Student: How does a small helical protein grip a site where nonpolar side chains lie among charged ones, many of them on loops? That is the problem on this bacterial putative NAD(P)H nitroreductase.

The target sequence is: MDAIELLKTRRSVPPALLSAPGPDAAQLETLLAIATRVPDHGKLHPWRFVIYQGAAREKAGQIVYDAFMTACPDAEEAARKKESTRFTLAPLVIGVVSTAANHVKIPLWEQELSAGAVCENLVIAAHALGFGASWLTGWMAYDERVLAKLGIGSHEKLAGFVHVGTPREAVPDRPRPKLEDLVTYYGQNAGN

The starting minibinder, 63 residues long, is: GYTRRQLIVAAFVAYLEYIEEKNVVLNKKEQLEVIKNYLVEEQGVEPDEAERIAKEVIKEFIG

Modelled complex:
Amino acid sequence: MDAIELLKTRRSVPPALLSAPGPDAAQLETLLAIATRVPDHGKLHPWRFVIYQGAAREKAGQIVYDAFMTACPDAEEAARKKESTRFTLAPLVIGVVSTAANHVKIPLWEQELSAGAVCENLVIAAHALGFGASWLTGWMAYDERVLAKLGIGSHEKLAGFVHVGTPREAVPDRPRPKLEDLVTYYGQNAGN
Amino acid sequence: GYTRRQLIVAAFVAYLEYIEEKNVVLNKKEQLEVIKNYLVEEQGVEPDEAERIAKEVIKEFIG
């Protein structure tokens, strides 16, 4: 597929519409290699990955469910099902972890932007390989105790959970913002 | 525009995005209303047809 065509036509596929098969081992290696091809000041590599696949997805799902039930013991069945299946709907979930830390020259903000670039490159690569993907977070991405059980340390941040699988449906596109609302050409003012 | 199948899938995805953004869980009446409103307001579907499509979305994808 032409790269311009891919970038102009892809859109997120929610986990509920992702199914097996997920990427095999060679495809996963390709995804991760592409993901790390991003701007990275000082070659700090301020990101790493946690892979949830197979039974690990069920373990991650149970961790999230248990924390949810502790906070919301009277939750109705629909809420319980939503929380218990977050990590098991897609055959692969990739945790992109920001390891950004204070640095003498390289701002924390720029390190964190690099982690965001990793997340987006994963999404693009998944679609290029014929999969669908969604870059999500959720309440657990901001819960230090849950993240620790998911393999993400207290000094780290979760940049995203990227869900990857085979799309069950062609998802129609959605309205995109008008560029004229977002673009300013510097120095083009009244009186010109 | 969209075929009937495309409307069903788009409405289901809009529902998923709504409940995630609002951090809510909806009962069946609320699900129907959210999906129907999307179909009428965003897709221009006639209200009676939007209700039929919304019921189909719930039956097939939500349960």

Tutor: It has to cover the nonpolar patches while leaving the charges with partners or water. The binder's first helix lies across the target's P14, A16, L17, V171 and P172, and its R5, E17 and E20 pair with opposite charges on the target. The following loop reaches a target helix at A78 and A79. All structures and outcomes here are computed predictions, with no experimental test behind them.

Student: Take each candidate against the best design so far, beginning with the starting one. The binder's V13, in the first helix, rests against the target's P14 and V171. Is V13->Y harmful or helpful?

Tutor: Very harmful, the prediction suggests. No reliable bound arrangement emerges, so there are no new contacts to describe. Valine probably fits a space too tight for tyrosine's ring. V13 stays.

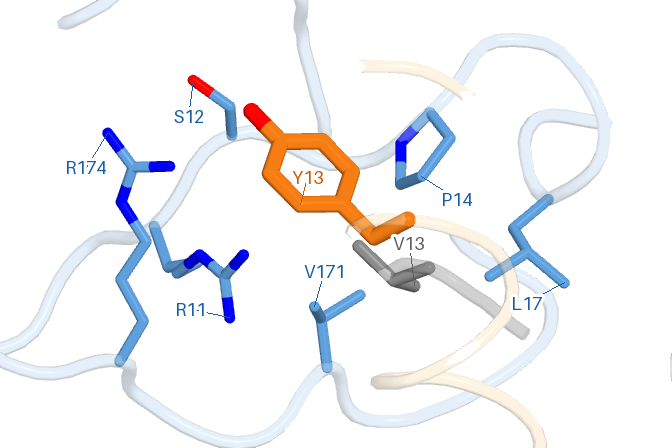
V13->Y, with the old side chain in gray, the new one in orange and target residues, including P14, L17 and V171, in blue. In every panel, a dashed line is a polar contact in that particular model; a bond that most other predictions lack is treated as absent in the text.

Student: The binder's Q6, earlier in that helix, touches the target's P172. How would Q6->Y change the interaction?

Tutor: It is predicted to weaken it. Tyrosine still meets P172, but the binder's Y2 loses its contact with that proline and its hydrogen bond to the target's D173 backbone. A rigid ring may crowd this corner, though the lost contacts need not be the cause.

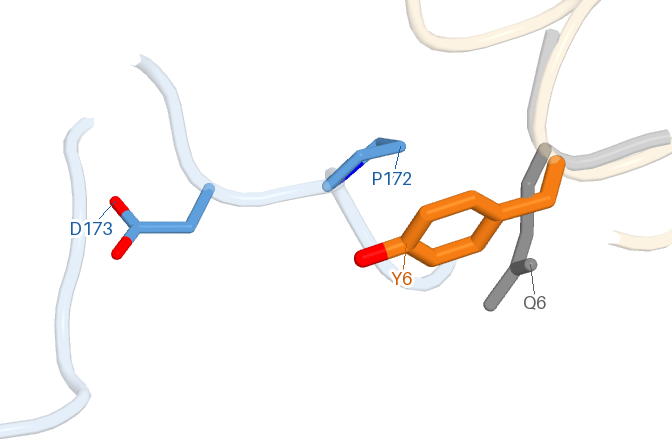
Q6->Y beside the target's P172 and D173.

Student: The binder's loop residue V25 lies against the target's A78 and A79. Is V25->Y bad news for binding?

Tutor: No, good news: predicted binding rises, and this becomes the best design so far. Tyrosine keeps both alanine contacts, reaches the target's F68, K82 and E83, and hydrogen-bonds to E83. Elsewhere, the binder's I19 now touches K82, and the backbones of binder I19 and I62 hydrogen-bond to target K82 and K81, respectively. A broad ring with a polar tip seems to suit this mixed surface.

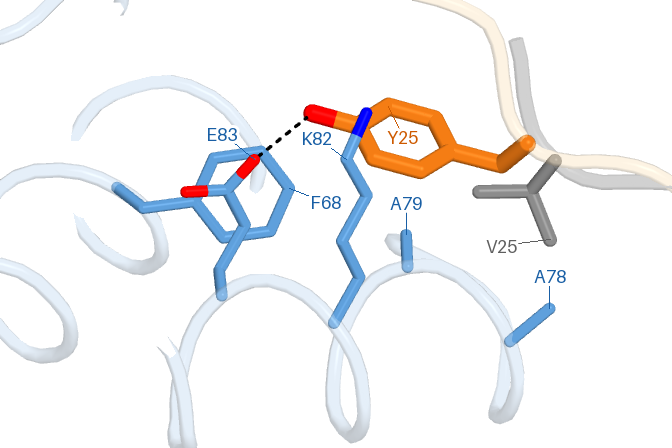
V25->Y with the target's F68, A78, A79, K82 and E83.

Student: V34, in the binder's second helix, has no lasting contact with the target. Would V34->F make the binder better?

Tutor: Probably, yes. Phenylalanine makes no lasting contact either, so the interface doesn't explain the predicted gain. It might help the binder's own helices pack, but that is a guess. F34 is carried forward with Y25.

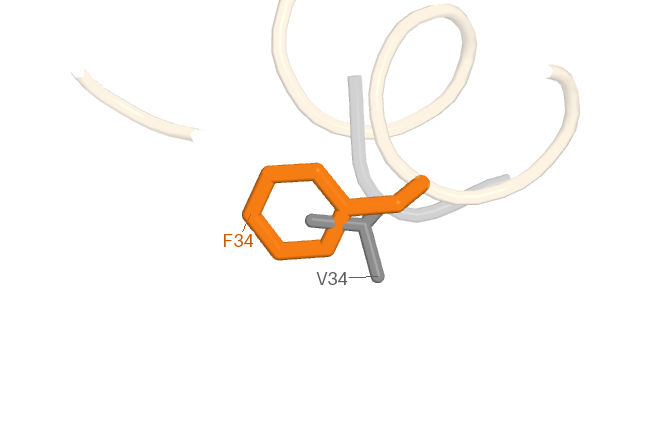
V34->F, with no target residue near enough to draw.

Student: The binder's L16, in the first helix, contacts the target's P14. Suppose L16->A goes in. What happens to binding?

Tutor: Predicted binding stays put, so L16 remains. Alanine still reaches P14, and the binder's E20 gains contact with the target's L136. Leucine's extra bulk seems dispensable.

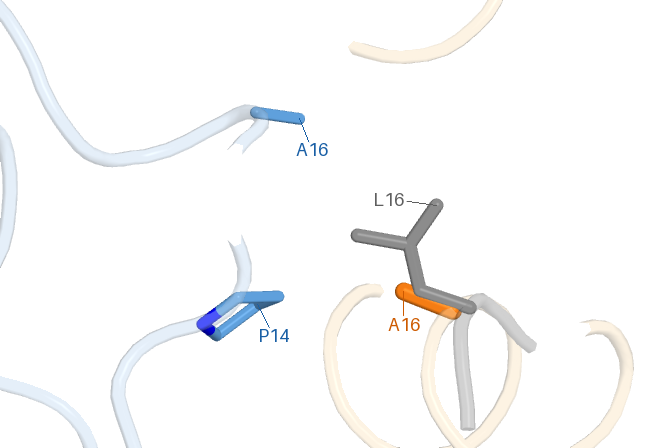
L16->A near the target's P14 and A16.

Student: A turn away, the binder's F12 covers the target's A16 and L17. Is F12->L harmful or helpful?

Tutor: Neither, apparently. In the model, leucine holds on to L17 and lets go of A16. A smaller nonpolar side chain seems sufficient, but without a gain F12 stays.

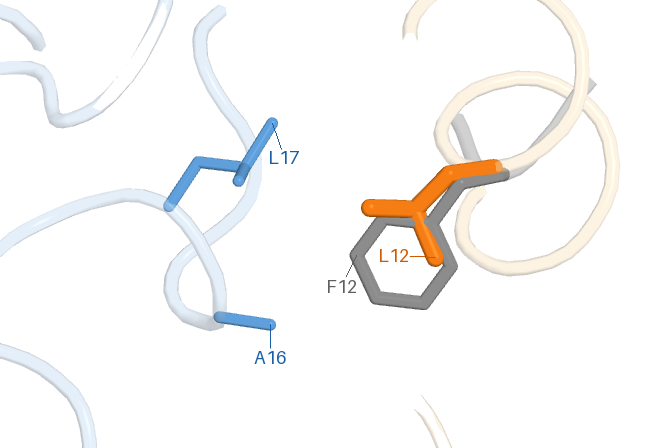
F12->L beside the target's A16 and L17.

Student: Back to the binder's Q6, against the target's P172. How would Q6->M change the interaction?

Tutor: It likely wouldn't change it, and Q6 is kept. Methionine also touches P172. Being flexible and close to glutamine in size, it probably offers the proline a similar surface.

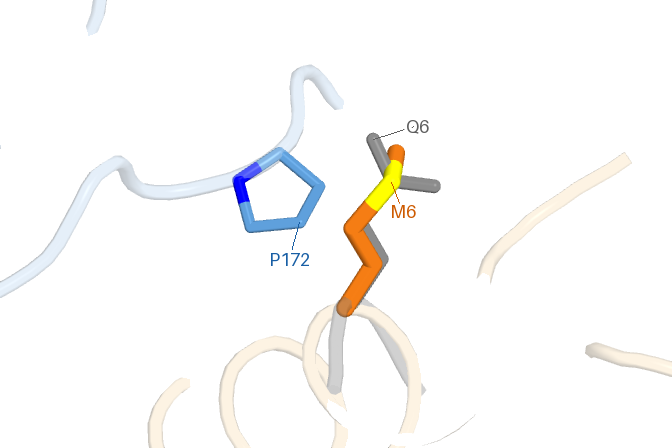
Q6->M next to the target's P172.

Student: The binder's Y25 touches the target's F68, A78, A79, K82 and E83, with a hydrogen bond to E83. Frankly, is Y25->I bad news?

Tutor: Yes, predicted binding suffers. Isoleucine reaches A78, A79 and K82 but neither F68 nor E83. The binder also loses I19's packing against K82 and I62's hydrogen bond to K81. Like valine, isoleucine is shorter than tyrosine and lacks a hydroxyl; either difference could matter.

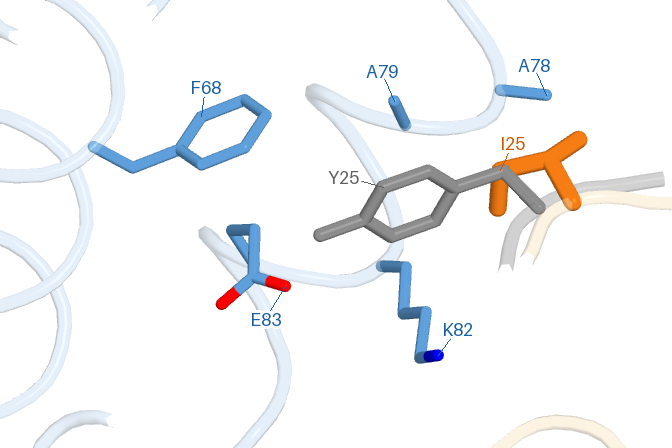
Y25->I with the target's F68, A78, A79, K82 and E83.

Student: The binder's I19, in the first helix, leans on the target's K82 and hydrogen-bonds to it through the backbone. Would I19->T make the binder better?

Tutor: Probably not; it looks unchanged, so I19 stays. Threonine loses the packing but keeps the backbone bond, which needs no particular side chain. The binder's E20 gains a salt bridge to K82, perhaps offsetting the loss.

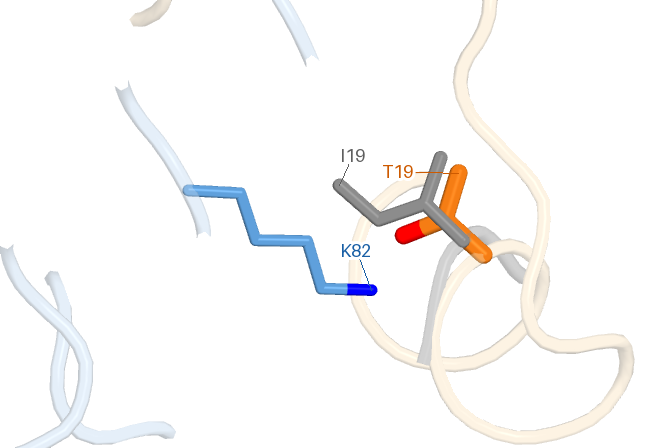
I19->T beside the target's K82.

Student: The binder's loop residue N23 only grazes the target's K82, R86 and W139. What happens to binding with N23->Y?

Tutor: It is predicted to decrease. Tyrosine settles against the target's G138, and the binder's E20 pairs with K82, so the contacts don't explain the decline. Asparagine readily adopts unusual backbone shapes, and the loop may depend on that.

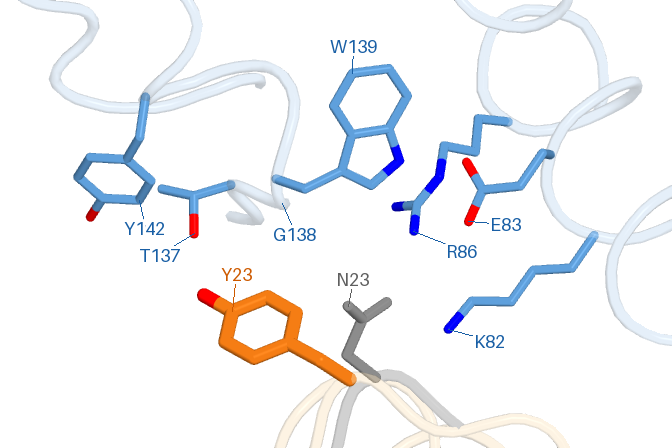
N23->Y among target residues including K82, R86, G138 and W139.

Student: The binder's E20, in the first helix, forms a salt bridge with the target's R86. Is E20->I harmful or helpful?

Tutor: Harmful, apparently, and by a large predicted margin. Isoleucine touches the target's L136, but the salt bridge is gone. A nonpolar contact seems a poor trade for leaving arginine without its negative partner.

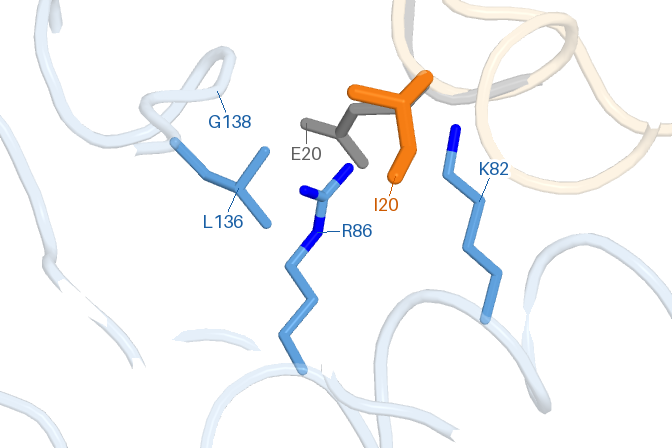
E20->I with the target's K82, R86, L136 and G138.

Student: In the same helix, the binder's V9 sits against the target's E169 and P172. How would V9->F change the interaction?

Tutor: It is expected to weaken it greatly. Phenylalanine touches the target's L17 and E169 but leaves P172. The binder's Q6 also loses P172, and its Y2 loses the bond to D173. The ring may push the helix off this loop. Binder E20 gains a salt bridge to K82, and binder E60 no longer sits near the like-charged E169, but neither rescues the candidate.

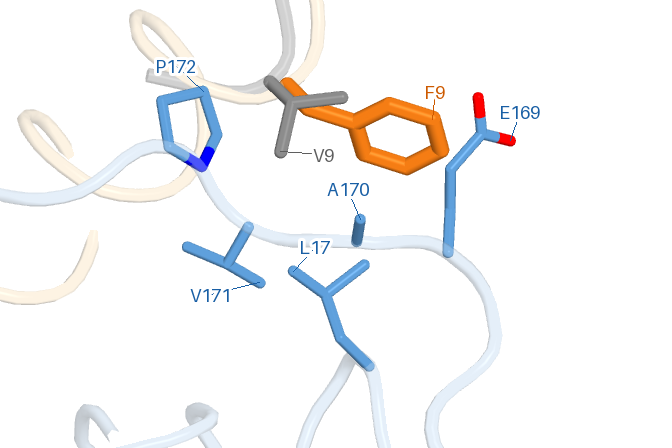
V9->F near target residues including L17, E169 and P172.

Student: Consider the binder's Q6 and its contact with the target's P172 again. Is Q6->V bad news for binding?

Tutor: No, the prediction is neutral, and Q6 stays. Valine touches P172, while the binder's Y2 and A10 lose that proline and Y2 loses its bond to D173. Since Y2 lets go here without a penalty, that loss alone can't explain Q6->Y. Tyrosine's bulk is the likelier problem.

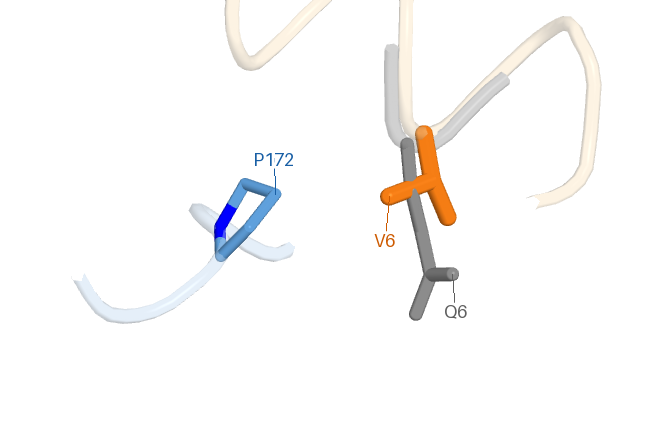
Q6->V next to the target's P172.

Student: The binder's A10, in the first helix, also rests on the target's P172. Would A10->G make the binder better?

Tutor: Probably not; it looks about the same, so A10 remains. Glycine hardly reaches P172, which suggests that alanine's methyl group contributes little.

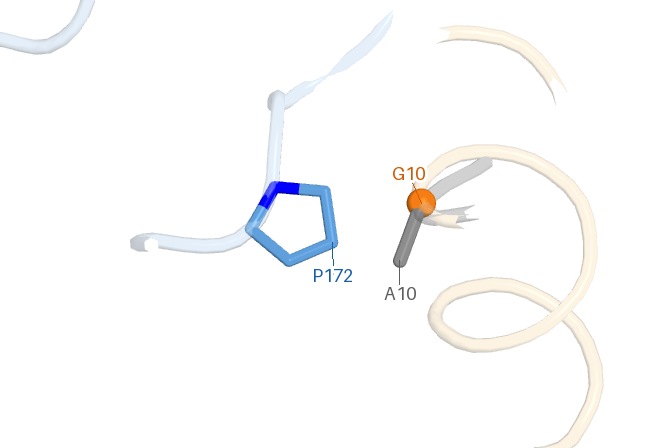
A10->G beside the target's P172.

Student: The binder's loop residue V24 just brushes the target's K82. If V24->Y goes in, what happens to binding?

Tutor: Predicted binding falls sharply. Tyrosine still only brushes K82, the binder's Y25 loses the target's A78, and its E20 pairs with K82. Those shifts hardly account for so large a drop. The substitution may distort the loop that presents Y25.

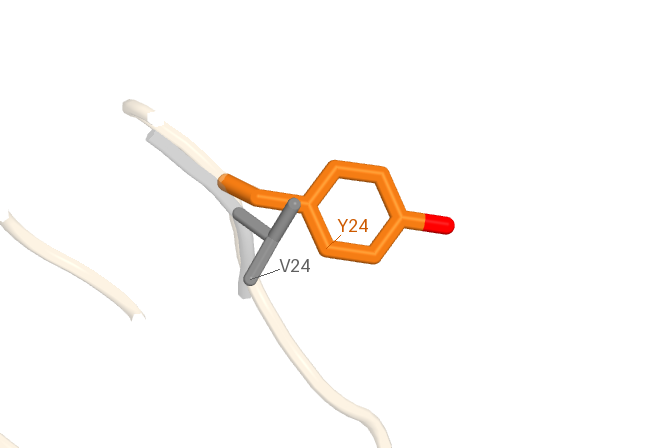
V24->Y, with no target residue close enough to be shown.

Student: With the binder's A10 still against the target's P172, is A10->S harmful or helpful?

Tutor: Neither, by the prediction, and alanine is kept. Serine maintains the P172 contact, so this position seems to accept a small side chain even when it is polar.

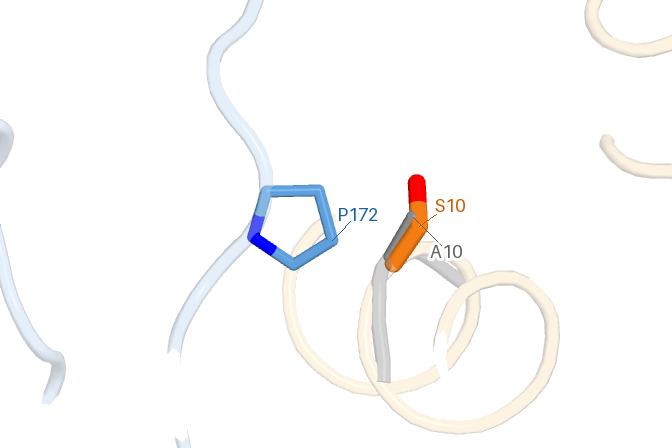
A10->S next to the target's P172.

Student: The binder's I19 has both packing and a backbone hydrogen bond with the target's K82. How would I19->E change the interaction?

Tutor: It likely wouldn't change it, so I19 stays. Glutamate replaces those contacts with a salt bridge to K82, while the binder's Y25 loses the target's A78. The charge pair may merely repay what is lost, especially as water competes for both partners.

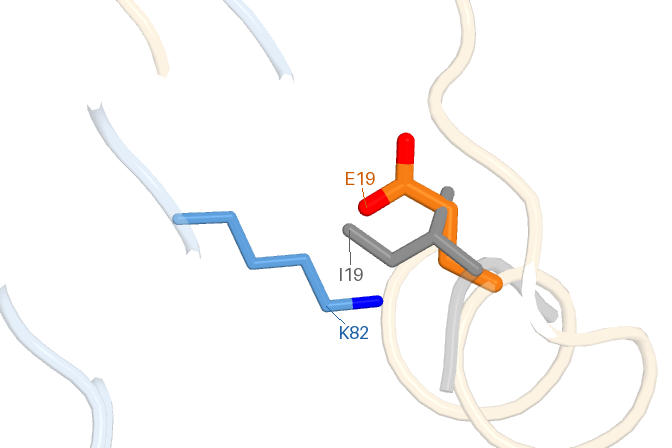
I19->E beside the target's K82.

Student: Which design comes out best overall?

Tutor: The one carrying V25->Y and V34->F. It is predicted to be far better than the start, with a confidently modelled interface.

Its sequence is: GYTRRQLIVAAFVAYLEYIEEKNVYLNKKEQLEFIKNYLVEEQGVEPDEAERIAKEVIKEFIG

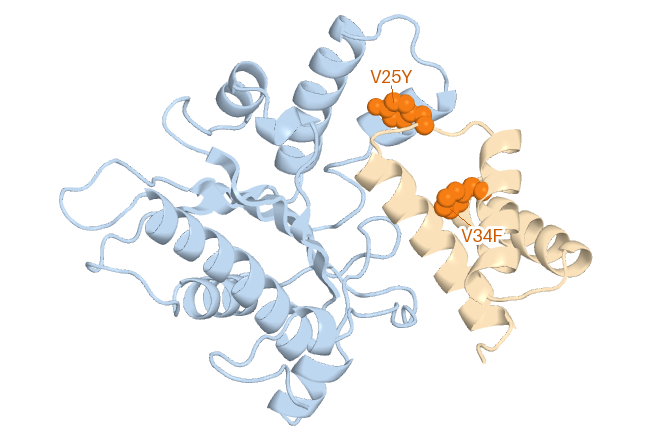
The final complex, with the target in pale blue, the binder in pale orange and the substituted side chains, Y25 and F34, as orange spheres.

Student: So what does this target want from a binder?

Tutor: The predictions favor compact nonpolar side chains at binder positions 9 and 13, where valines meet the target's P172, V171 and P14. They favor a negative charge at position 20, facing the target's R86, and tyrosine at 25, reaching the target's F68 and hydrogen-bonding to E83. Phenylalanine is preferred to valine at 34, for reasons the contacts don't reveal. The binder's R5 and E17 keep salt bridges to the target's E169 and R11, though no substitution tests their worth.

There is more freedom elsewhere in the binder: methionine or valine at 6, glycine or serine at 10, leucine at 12, alanine at 16, and threonine or glutamate at 19 each look neutral when introduced alone. The predictions argue against aromatic rings at 6 and 23, and strongly against them at 9, 13 and 24. They also disfavor a shorter nonpolar side chain at 25 and, especially, trading the charge at 20 for a nonpolar contact.